# Shaping a minibinder for a Pseudomonas HEPN domain protein

The target is a RiboL-PSP-HEPN domain-containing protein from Pseudomonas; the sequence shown may be just one domain of it.

Target sequence: MMSSEEICIEALRRSDERTMLRRAERMVAISRVIEGVSYCGVDEPIAMMRDAGASYINGCFVTSMISAMSSIEHMLLLELHDRGFTTHNKKNVDSMSKGISCMRDVTTGNEALLDTLDELNKLRNAYVHPQKENFHRRRTNRAKKAGTSVDEISQQDAFCAIEAMYQVFNLTLKNLSCAEWVKFVPT

The site combines an exposed strand (Tyr39 to Val42), the helices on either side of it, and a stretch near the C-terminus around Leu176. The binder has 68 residues.

Starting binder: MTRKEFVKALQEVLKEVAGPDFNDEKVQQIKDFLEEAGAEFEEDESQDWIYAKYDGLGAIIFQDGLRQ

Here is the predicted structure of the unmutated complex.
């Protein structure tokens, strides 16, 4: 009779075999949107970047989306605070929405990324808070409108969040191999 | 070693090992640096990166990017 550990090892082996191709495809997809060879900074957003990537590769798309958005929020707020932007319009810069608002006023040329972050943040809110049945940002309603599964919607959301996450890190943390330190241009 | 010195030293190691000839020996050079610096690190070949921690800093190193 196999031990509990041996039973779990065999189950993991079968899962690895069954999922390998799809996991490899997701690794390739992420590699195509990474612009740098390394990122370094305060550990919390870096650990969340690792978790977002690992979760995406493993098909845990809800976890991946939330972790990527958390990584973005942490890095954005930390960078703004390091540059002395702890308040904006007489409010503490302590949320994604306030961080985005501050970035719009103190930088130029980032409007498309910031618009994307606004939309992704609204989608994240629909992931983390219960919504009424007919709310248009619920994944079930978005999947129905698109004619696809909720899992496919979740995968798309997670990938968009990961793309945005790397773009934010390129703005706020230097790529260790080829990028200068990211600077905010004062407005 | 200060945090700033660690980042600079890591940058130099990555510049030195990067290229189309990147291989397991070059991965070991990264690991040797991290160990010598006193950084904690982990590698998962299925994720194709190294994640390191040093004095409250995190560093993630994408091996696929270094092969280019």
């Amino acid at each position: 009779m196999m031990s509990s550990e041996e039973i779990c090892i065999e189950a993991l082996r079968r899962s690895d075999e069954r999922t390998m191709l799809r996991r490899a495809e997701r690794m390739v997809a992420i590699s195509r949107v990474i612009e740098g060879v390394s990122y370094c900074g305060v550990d919390e957003p870096i650990a969340m970047m690792r978790d977002a990537g690992a979760s995406y590769i493993n098909g845990c798309f809800v976890t991946s989306m939330i972790s990527a958005m958390s990584s973005i929020e942490h890095m954005l707020l930390l960078e703004l605070h390091d540059r002395g932007f702890t308040t904006h319009n007489k409010k503490n810069v302590d949320s994604m929405s306030k961080g985005i608002s501050c970035m719009r006023d103190v930088t130029t040329g980032n409007e498309a990324l910031l618009d994307t972050l606004d939309e992704l943040n609204k989608l994240r809110n629909a992931y983390v808070h219960p919504q009424k049945e007919n709310f248009h940002r619920r994944r079930t309603n978005r999947a129905k409108k698109a004619g696809t599964s909720v899992d496919e919607i979740s995968q798309q959301d997670a990938f968009c969040a990961i793309e945005a996450m790397y773009q934010v890190f390129n703005l706020t943390l230097k790529n260790l191999s080829c990028a200068e330190w990211v600077k905010f241009v004062p407005t | 070693m200060t945090r700033k010195e660690f980042v600079k030293a890591l940058q130099e190691v990555l510049k030195e090992v990067a290229g189309p000839d990147f291989n397991d020996e070059k991965v070991q050079q990264i690991k040797d640096f991290l160990e010598e610096a006193g950084a904690e690190f982990e590698e998962d070949e299925s994720q194709d990166w190294i994640y390191a921690k040093y004095d409250g800093l995190g560093a993630i190193i994408f091996q696929d990017g270094l092969r280019q």

All structures and outcomes here are computed, and none has been checked by experiment. Each mutant is made from the best design so far and compared with it, beginning with the starting binder. Changes always refer to binder residues.

## The strand edge and the first helix

Q: Suppose a mutant carries Gly56 to Ala. What happens to predicted binding?

A: It decreases sharply. Gly56, in the loop before the binder's third strand, makes a backbone hydrogen bond with target Asp43. With alanine, no reliable bound arrangement emerges. Glycine can adopt backbone angles that alanine resists, and this loop may need them. Gly56 stays.

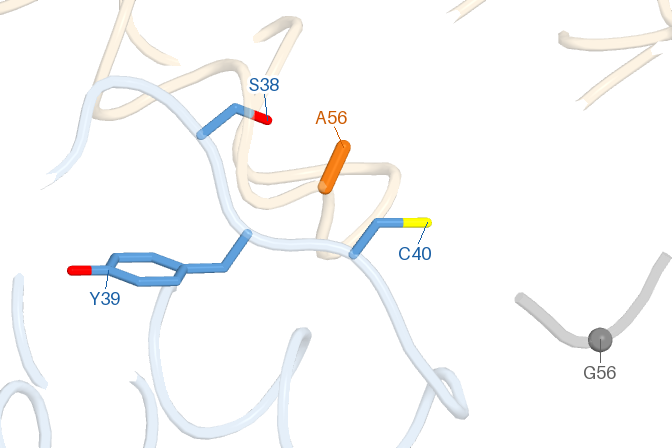
Gly56 to Ala, overlaid on the earlier pose near target Ser38, Tyr39 and Cys40, with the old side chain gray, the new one orange and target residues blue. Throughout, dashed lines are the polar contacts of just the one model drawn; the discussion ignores those that don't recur across predictions.

Q: Does Lys15 to Arg impair predicted binding?

A: No, it is left about the same. Neither side chain makes lasting contact with the target from this spot on the first helix, and both are positively charged. The change is not kept.

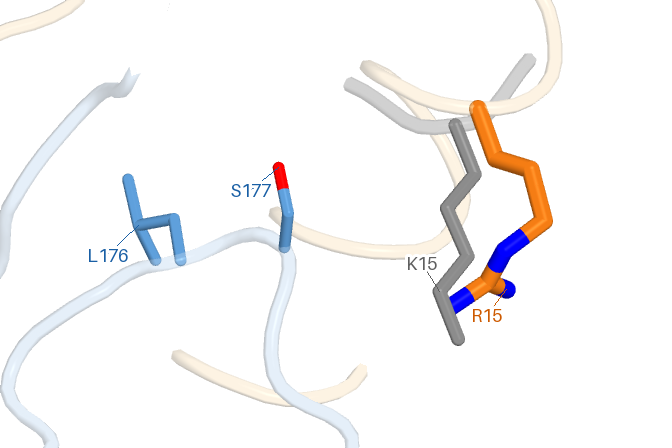
Lys15 to Arg, with target Leu176 and Ser177.

## Side chains of the helix and sheet

Q: Going by the predictions, would I regret ordering Gln11 to Val with Tyr51 to Trp?

A: Probably; predicted binding gets far worse. Val11 rests on target Leu176, as glutamine did. On the second strand, Tyr51 hydrogen-bonds to target Asp43 and lies against Ile46, Ala47 and Arg50, whereas tryptophan keeps only Arg50. Binder Lys53 gains a salt bridge to Asp43, but binder Leu10 loses Leu176. The bulkier ring, lacking a hydroxyl, is a plausible culprit, though neither change is tested alone. Both are dropped.

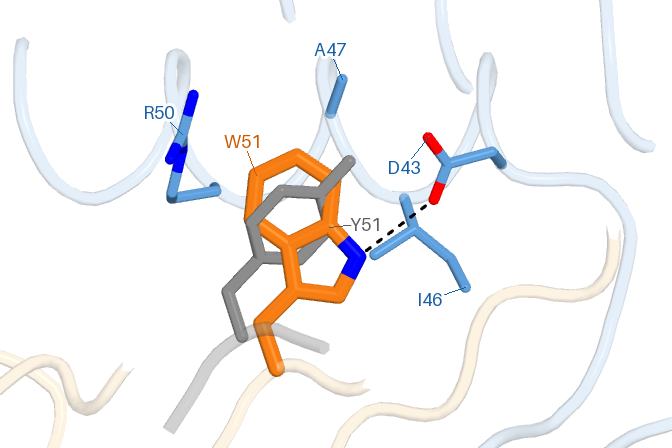
Tyr51 to Trp, with target Asp43, Ile46, Ala47 and Arg50.

Q: Is modelled binding increased, decreased or unchanged by Gln11 to Leu with Phe62 to Asn?

A: Decreased. The binder docks differently, with Leu11 against target Thr108 and Phe184 instead of Leu176. On the third strand, Phe62 had covered target Ile34; the small, polar asparagine instead makes a backbone hydrogen bond with Trp181. Losing a hydrophobic anchor could explain the move, but the changes cannot be separated. Neither is kept.

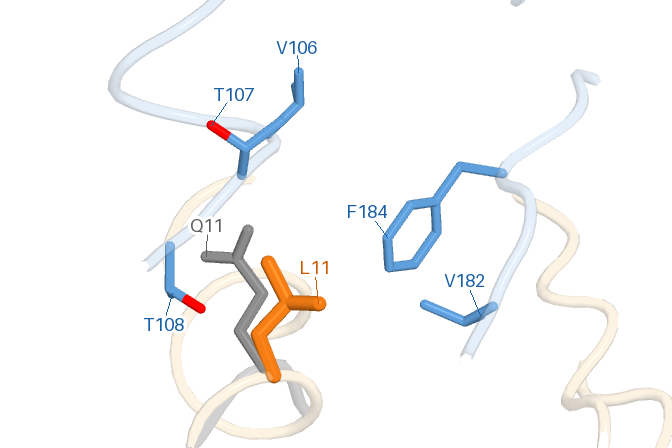
Gln11 to Leu, with the old binder overlaid on the new pose, near target Thr108 and Phe184.

Q: Does Lys15 to Gln with Glu42 to Gln compromise predicted recognition of the target?

A: Yes, it is compromised, and the binder sits differently. Gln15 now touches target Trp181. On the first strand, Glu42 had formed a salt bridge with target Arg50, while neutral glutamine finds no steady partner. The lost charge pair may be responsible, although position 15 also loses its charge. The mutant is set aside.

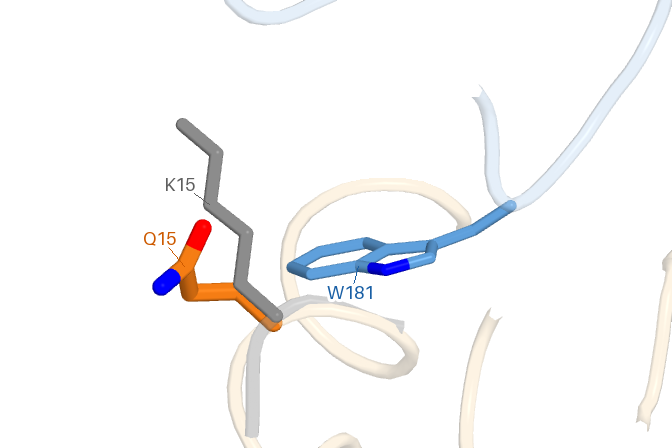
Lys15 to Gln, with the old binder overlaid on the new pose, beside target Trp181.

Q: Is predicted binding lost with Gln11 to His and Ala59 to Tyr?

A: Yes, it declines steeply. His11 hydrogen-bonds to the backbone of target Leu176, and Tyr59 contacts target Cys40, as alanine did. However, the binder shifts: its Gly56 and Lys53 lose their contacts with Asp43, and its Tyr51 leaves Ala47. A large ring on the third strand may pry the edge open, though histidine could contribute. Both changes are discarded.

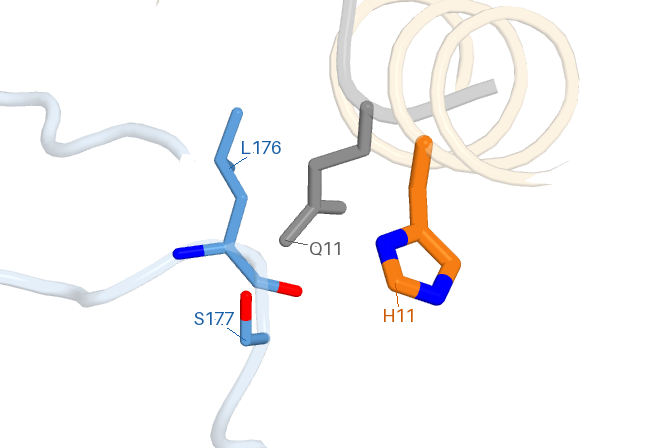
Gln11 to His, with target Leu176 and Ser177.

## The paired strand and its neighbours

Q: What happens to predicted binding if Gly58 to Tyr is introduced?

A: It decreases greatly. Gly58 pairs backbone to backbone with target Gly41, and the mutant yields no convincing complex. Where the chains run this close, there is probably no room for an aromatic ring. Glycine is retained.

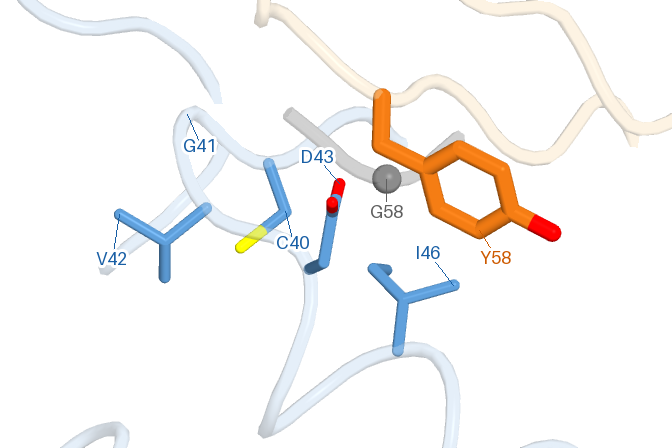
Gly58 to Tyr, with target Cys40, Gly41, Val42, Asp43 and Ile46.

Q: Does Ala59 to Glu impair modelled binding?

A: Yes, severely. Alanine's methyl group sits against target Cys40, while the glutamate mutant has no dependable docked position. Together with the earlier tyrosine mutant, this suggests a tight space suited to a small, uncharged residue. Ala59 stays.

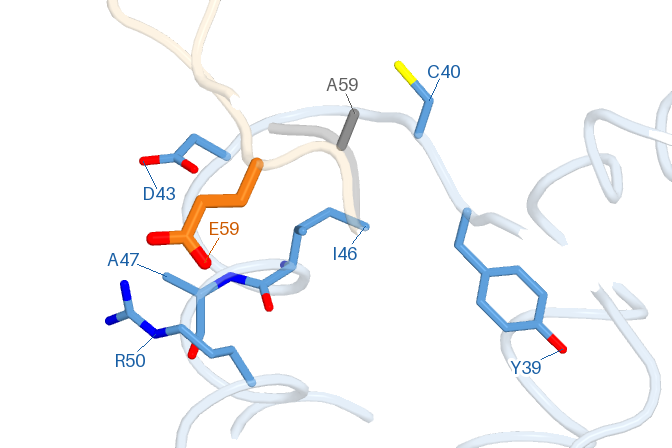
Ala59 to Glu, overlaid on the earlier pose, with target Tyr39, Cys40 and Asp43 among the residues drawn.

Q: Judged on predicted binding, is Leu14 to Ile with Leu66 to Gln an order I'd regret?

A: Probably; it is expected to get worse. Leu14 in the first helix leans on target Leu176, but isoleucine only grazes Ser38. Loop position 66 has no steady contact either way, and binder Ser46 gains one with target Met27. Isoleucine branches closer to the backbone and may not reach Leu176, though an indirect effect of Gln66 remains possible. Neither is carried forward.

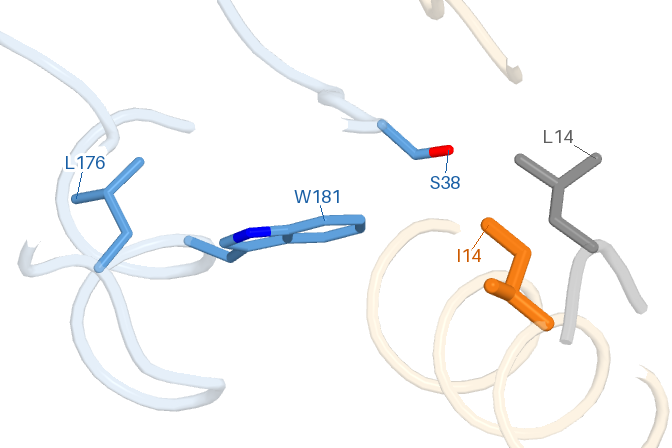
Leu14 to Ile, with target Ser38, Leu176 and Trp181.

Q: How should the computed effect of Tyr51 to Arg on binding be classed: increased, decreased or unchanged?

A: Decreased, by a wide margin, with no credible bound structure. Arginine could in principle pair with target Asp43, but it brings positive charge beside Arg50 and removes the ring covering Ile46 and Ala47. Since the tryptophan mutant also fared badly, tyrosine's particular shape and hydroxyl seem to matter. Tyr51 remains.

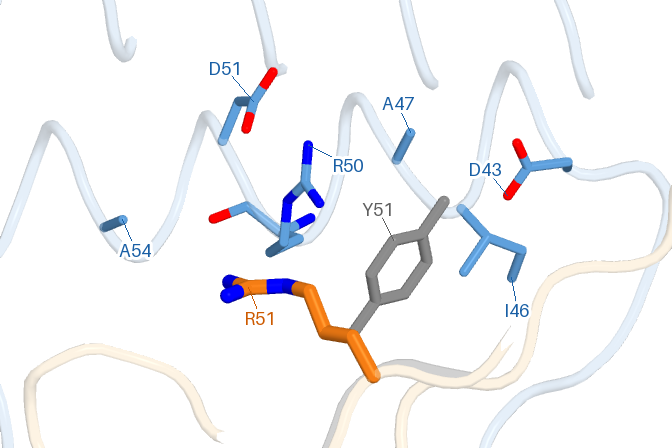
Tyr51 to Arg, overlaid on the earlier pose, with target Asp43, Ile46, Ala47 and Arg50.

## Loops and the rim of the sheet

Q: Is recognition predicted to suffer from Trp49 to Ile with Gly65 to Ala?

A: No, it improves. Trp49 on the second strand lay against target Arg50. Isoleucine only brushes that residue, and binder Glu42 now packs against it. In the final loop, Gly65 had no steady contact, whereas alanine nestles against target Gly36 and Val37. The added nonpolar contact may help, and so may the smaller residue at 49; the credit cannot be divided. This mutant becomes the best design so far.

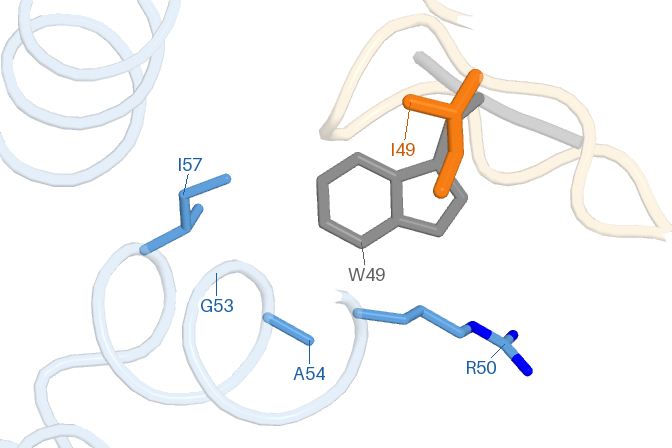
Trp49 to Ile, with target Arg50, Gly53, Ala54 and Ile57.

Q: Is modelled binding lost with Asp64 to Ser?

A: No, it is gained. In the same loop, aspartate just reached target Ser31, and serine lightly touches Ile34 as well. Elsewhere, binder Val7 meets target Val185 and binder Gln11 hydrogen-bonds to the Leu176 backbone, while binder Glu42 loses its packing against Arg50. A small, neutral residue may sit more comfortably near Ile34, but such light local contacts do not fully explain the gain. Ser64 joins Ile49 and Ala65 in the best design so far.

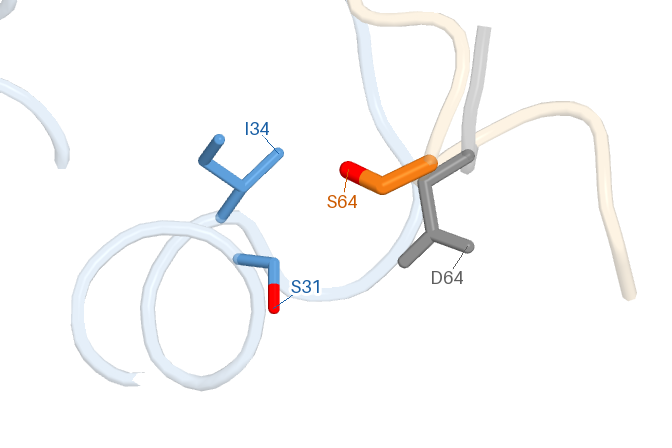
Asp64 to Ser, with target Ser31 and Ile34.

Q: Suppose the next mutant carries Ser46 to Ala and Phe62 to Leu. What happens to predicted binding?

A: It decreases. Binder Ala46, in a loop, contacts target Met27 and Ile57 more fully than serine did, but neighbouring Gln47 loses Ala54 and Ile57. In the best design so far, Phe62 reaches target Ile34, Tyr39, Met49 and Tyr166. Leucine keeps Ile34 and the backbone hydrogen bond to Ser38, but trades the others for Gly36 and Val37. It may underfill this pocket, although either change could be at fault. Both are dropped.

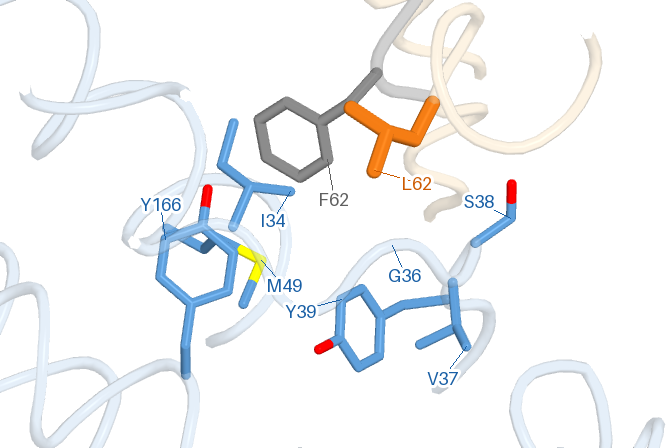
Phe62 to Leu, with target Ile34, Tyr39, Met49 and Tyr166 among the residues drawn.

Q: Does Ser46 to Ile with Ala65 to His impair predicted binding?

A: Yes, badly; no trustworthy complex forms. Binder Ser46 skimmed target Met27 and Ile57, and Ala65 fitted against Gly36 and Val37. Both replacements are larger, so crowding at either loop is plausible. Neither is kept.

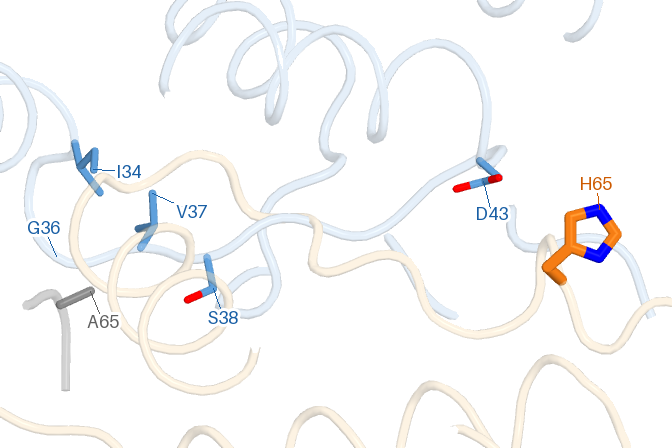
Ala65 to His, overlaid on the earlier pose, with target Ile34, Gly36, Val37 and Ser38.

Q: Would the predictions make me regret ordering Ile61 to Leu?

A: Probably; modelled binding gets worse. Ile61 on the third strand only grazes target Ser38, and leucine also grazes Leu176. Binder Glu42 gains packing against target Arg50 and binder Asp44 a salt bridge to it, but Val7 loses target Val185. These mixed contacts give no clear explanation; isoleucine's stronger preference for strands may matter. Ile61 stays.

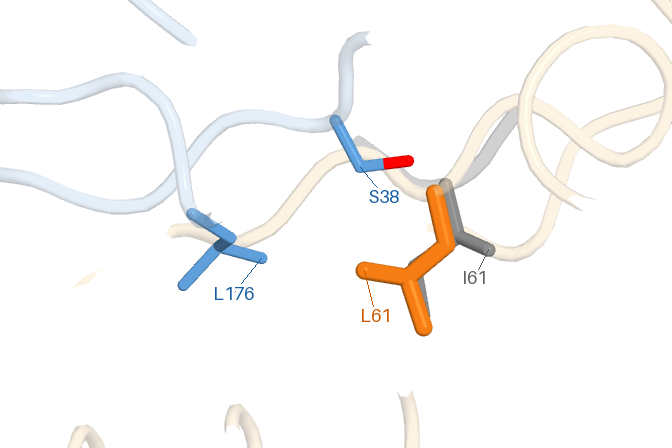
Ile61 to Leu, with target Ser38 and Leu176.

## The whole interface

The best design overall carries Trp49 to Ile, Asp64 to Ser and Gly65 to Ala. It is predicted to bind far better than the starting binder, with a confidently modelled interface.

Final binder: MTRKEFVKALQEVLKEVAGPDFNDEKVQQIKDFLEEAGAEFEEDESQDIIYAKYDGLGAIIFQSALRQ

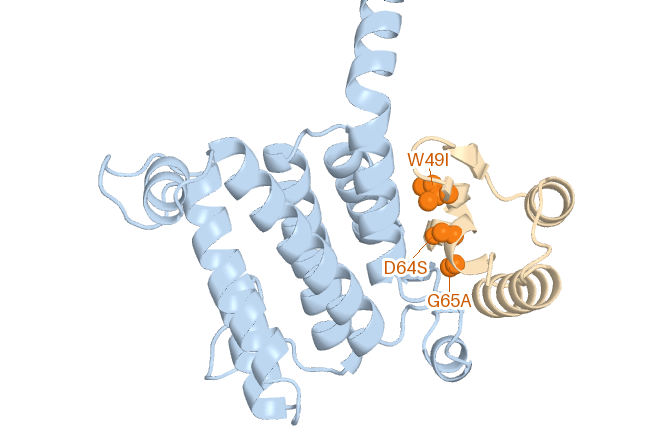
The final complex, with the target pale blue, the binder pale orange and side chains that differ from the start as orange spheres.

The predictions favor a binder whose backbone pairs closely with target Tyr39, Gly41 and Asp43, through Ile60, Gly58 and Gly56. That edge suits glycine at 56 and 58 and alanine at 59. Beside it, the binder's Tyr51 supplies a ring for the target helix and a hydroxyl for Asp43, while its Phe62 fills the pocket lined by Ile34, Tyr39, Met49 and Tyr166.

Around this core, they favor an acidic binder residue at 42 facing target Arg50, and Leu10, Gln11 and Leu14 gathered around target Leu176. The final loop does best with a small, neutral Ser64 and Ala65, in a design that also has isoleucine at 49. Several of these preferences rest on paired changes and are less certain.

What the predictions discourage is added bulk or charge along the paired strand, replacing the aromatic residues at 51 and 62, and larger side chains at 46 and 65 together. Even swaps between leucine and isoleucine, at 61 and possibly 14, call for caution.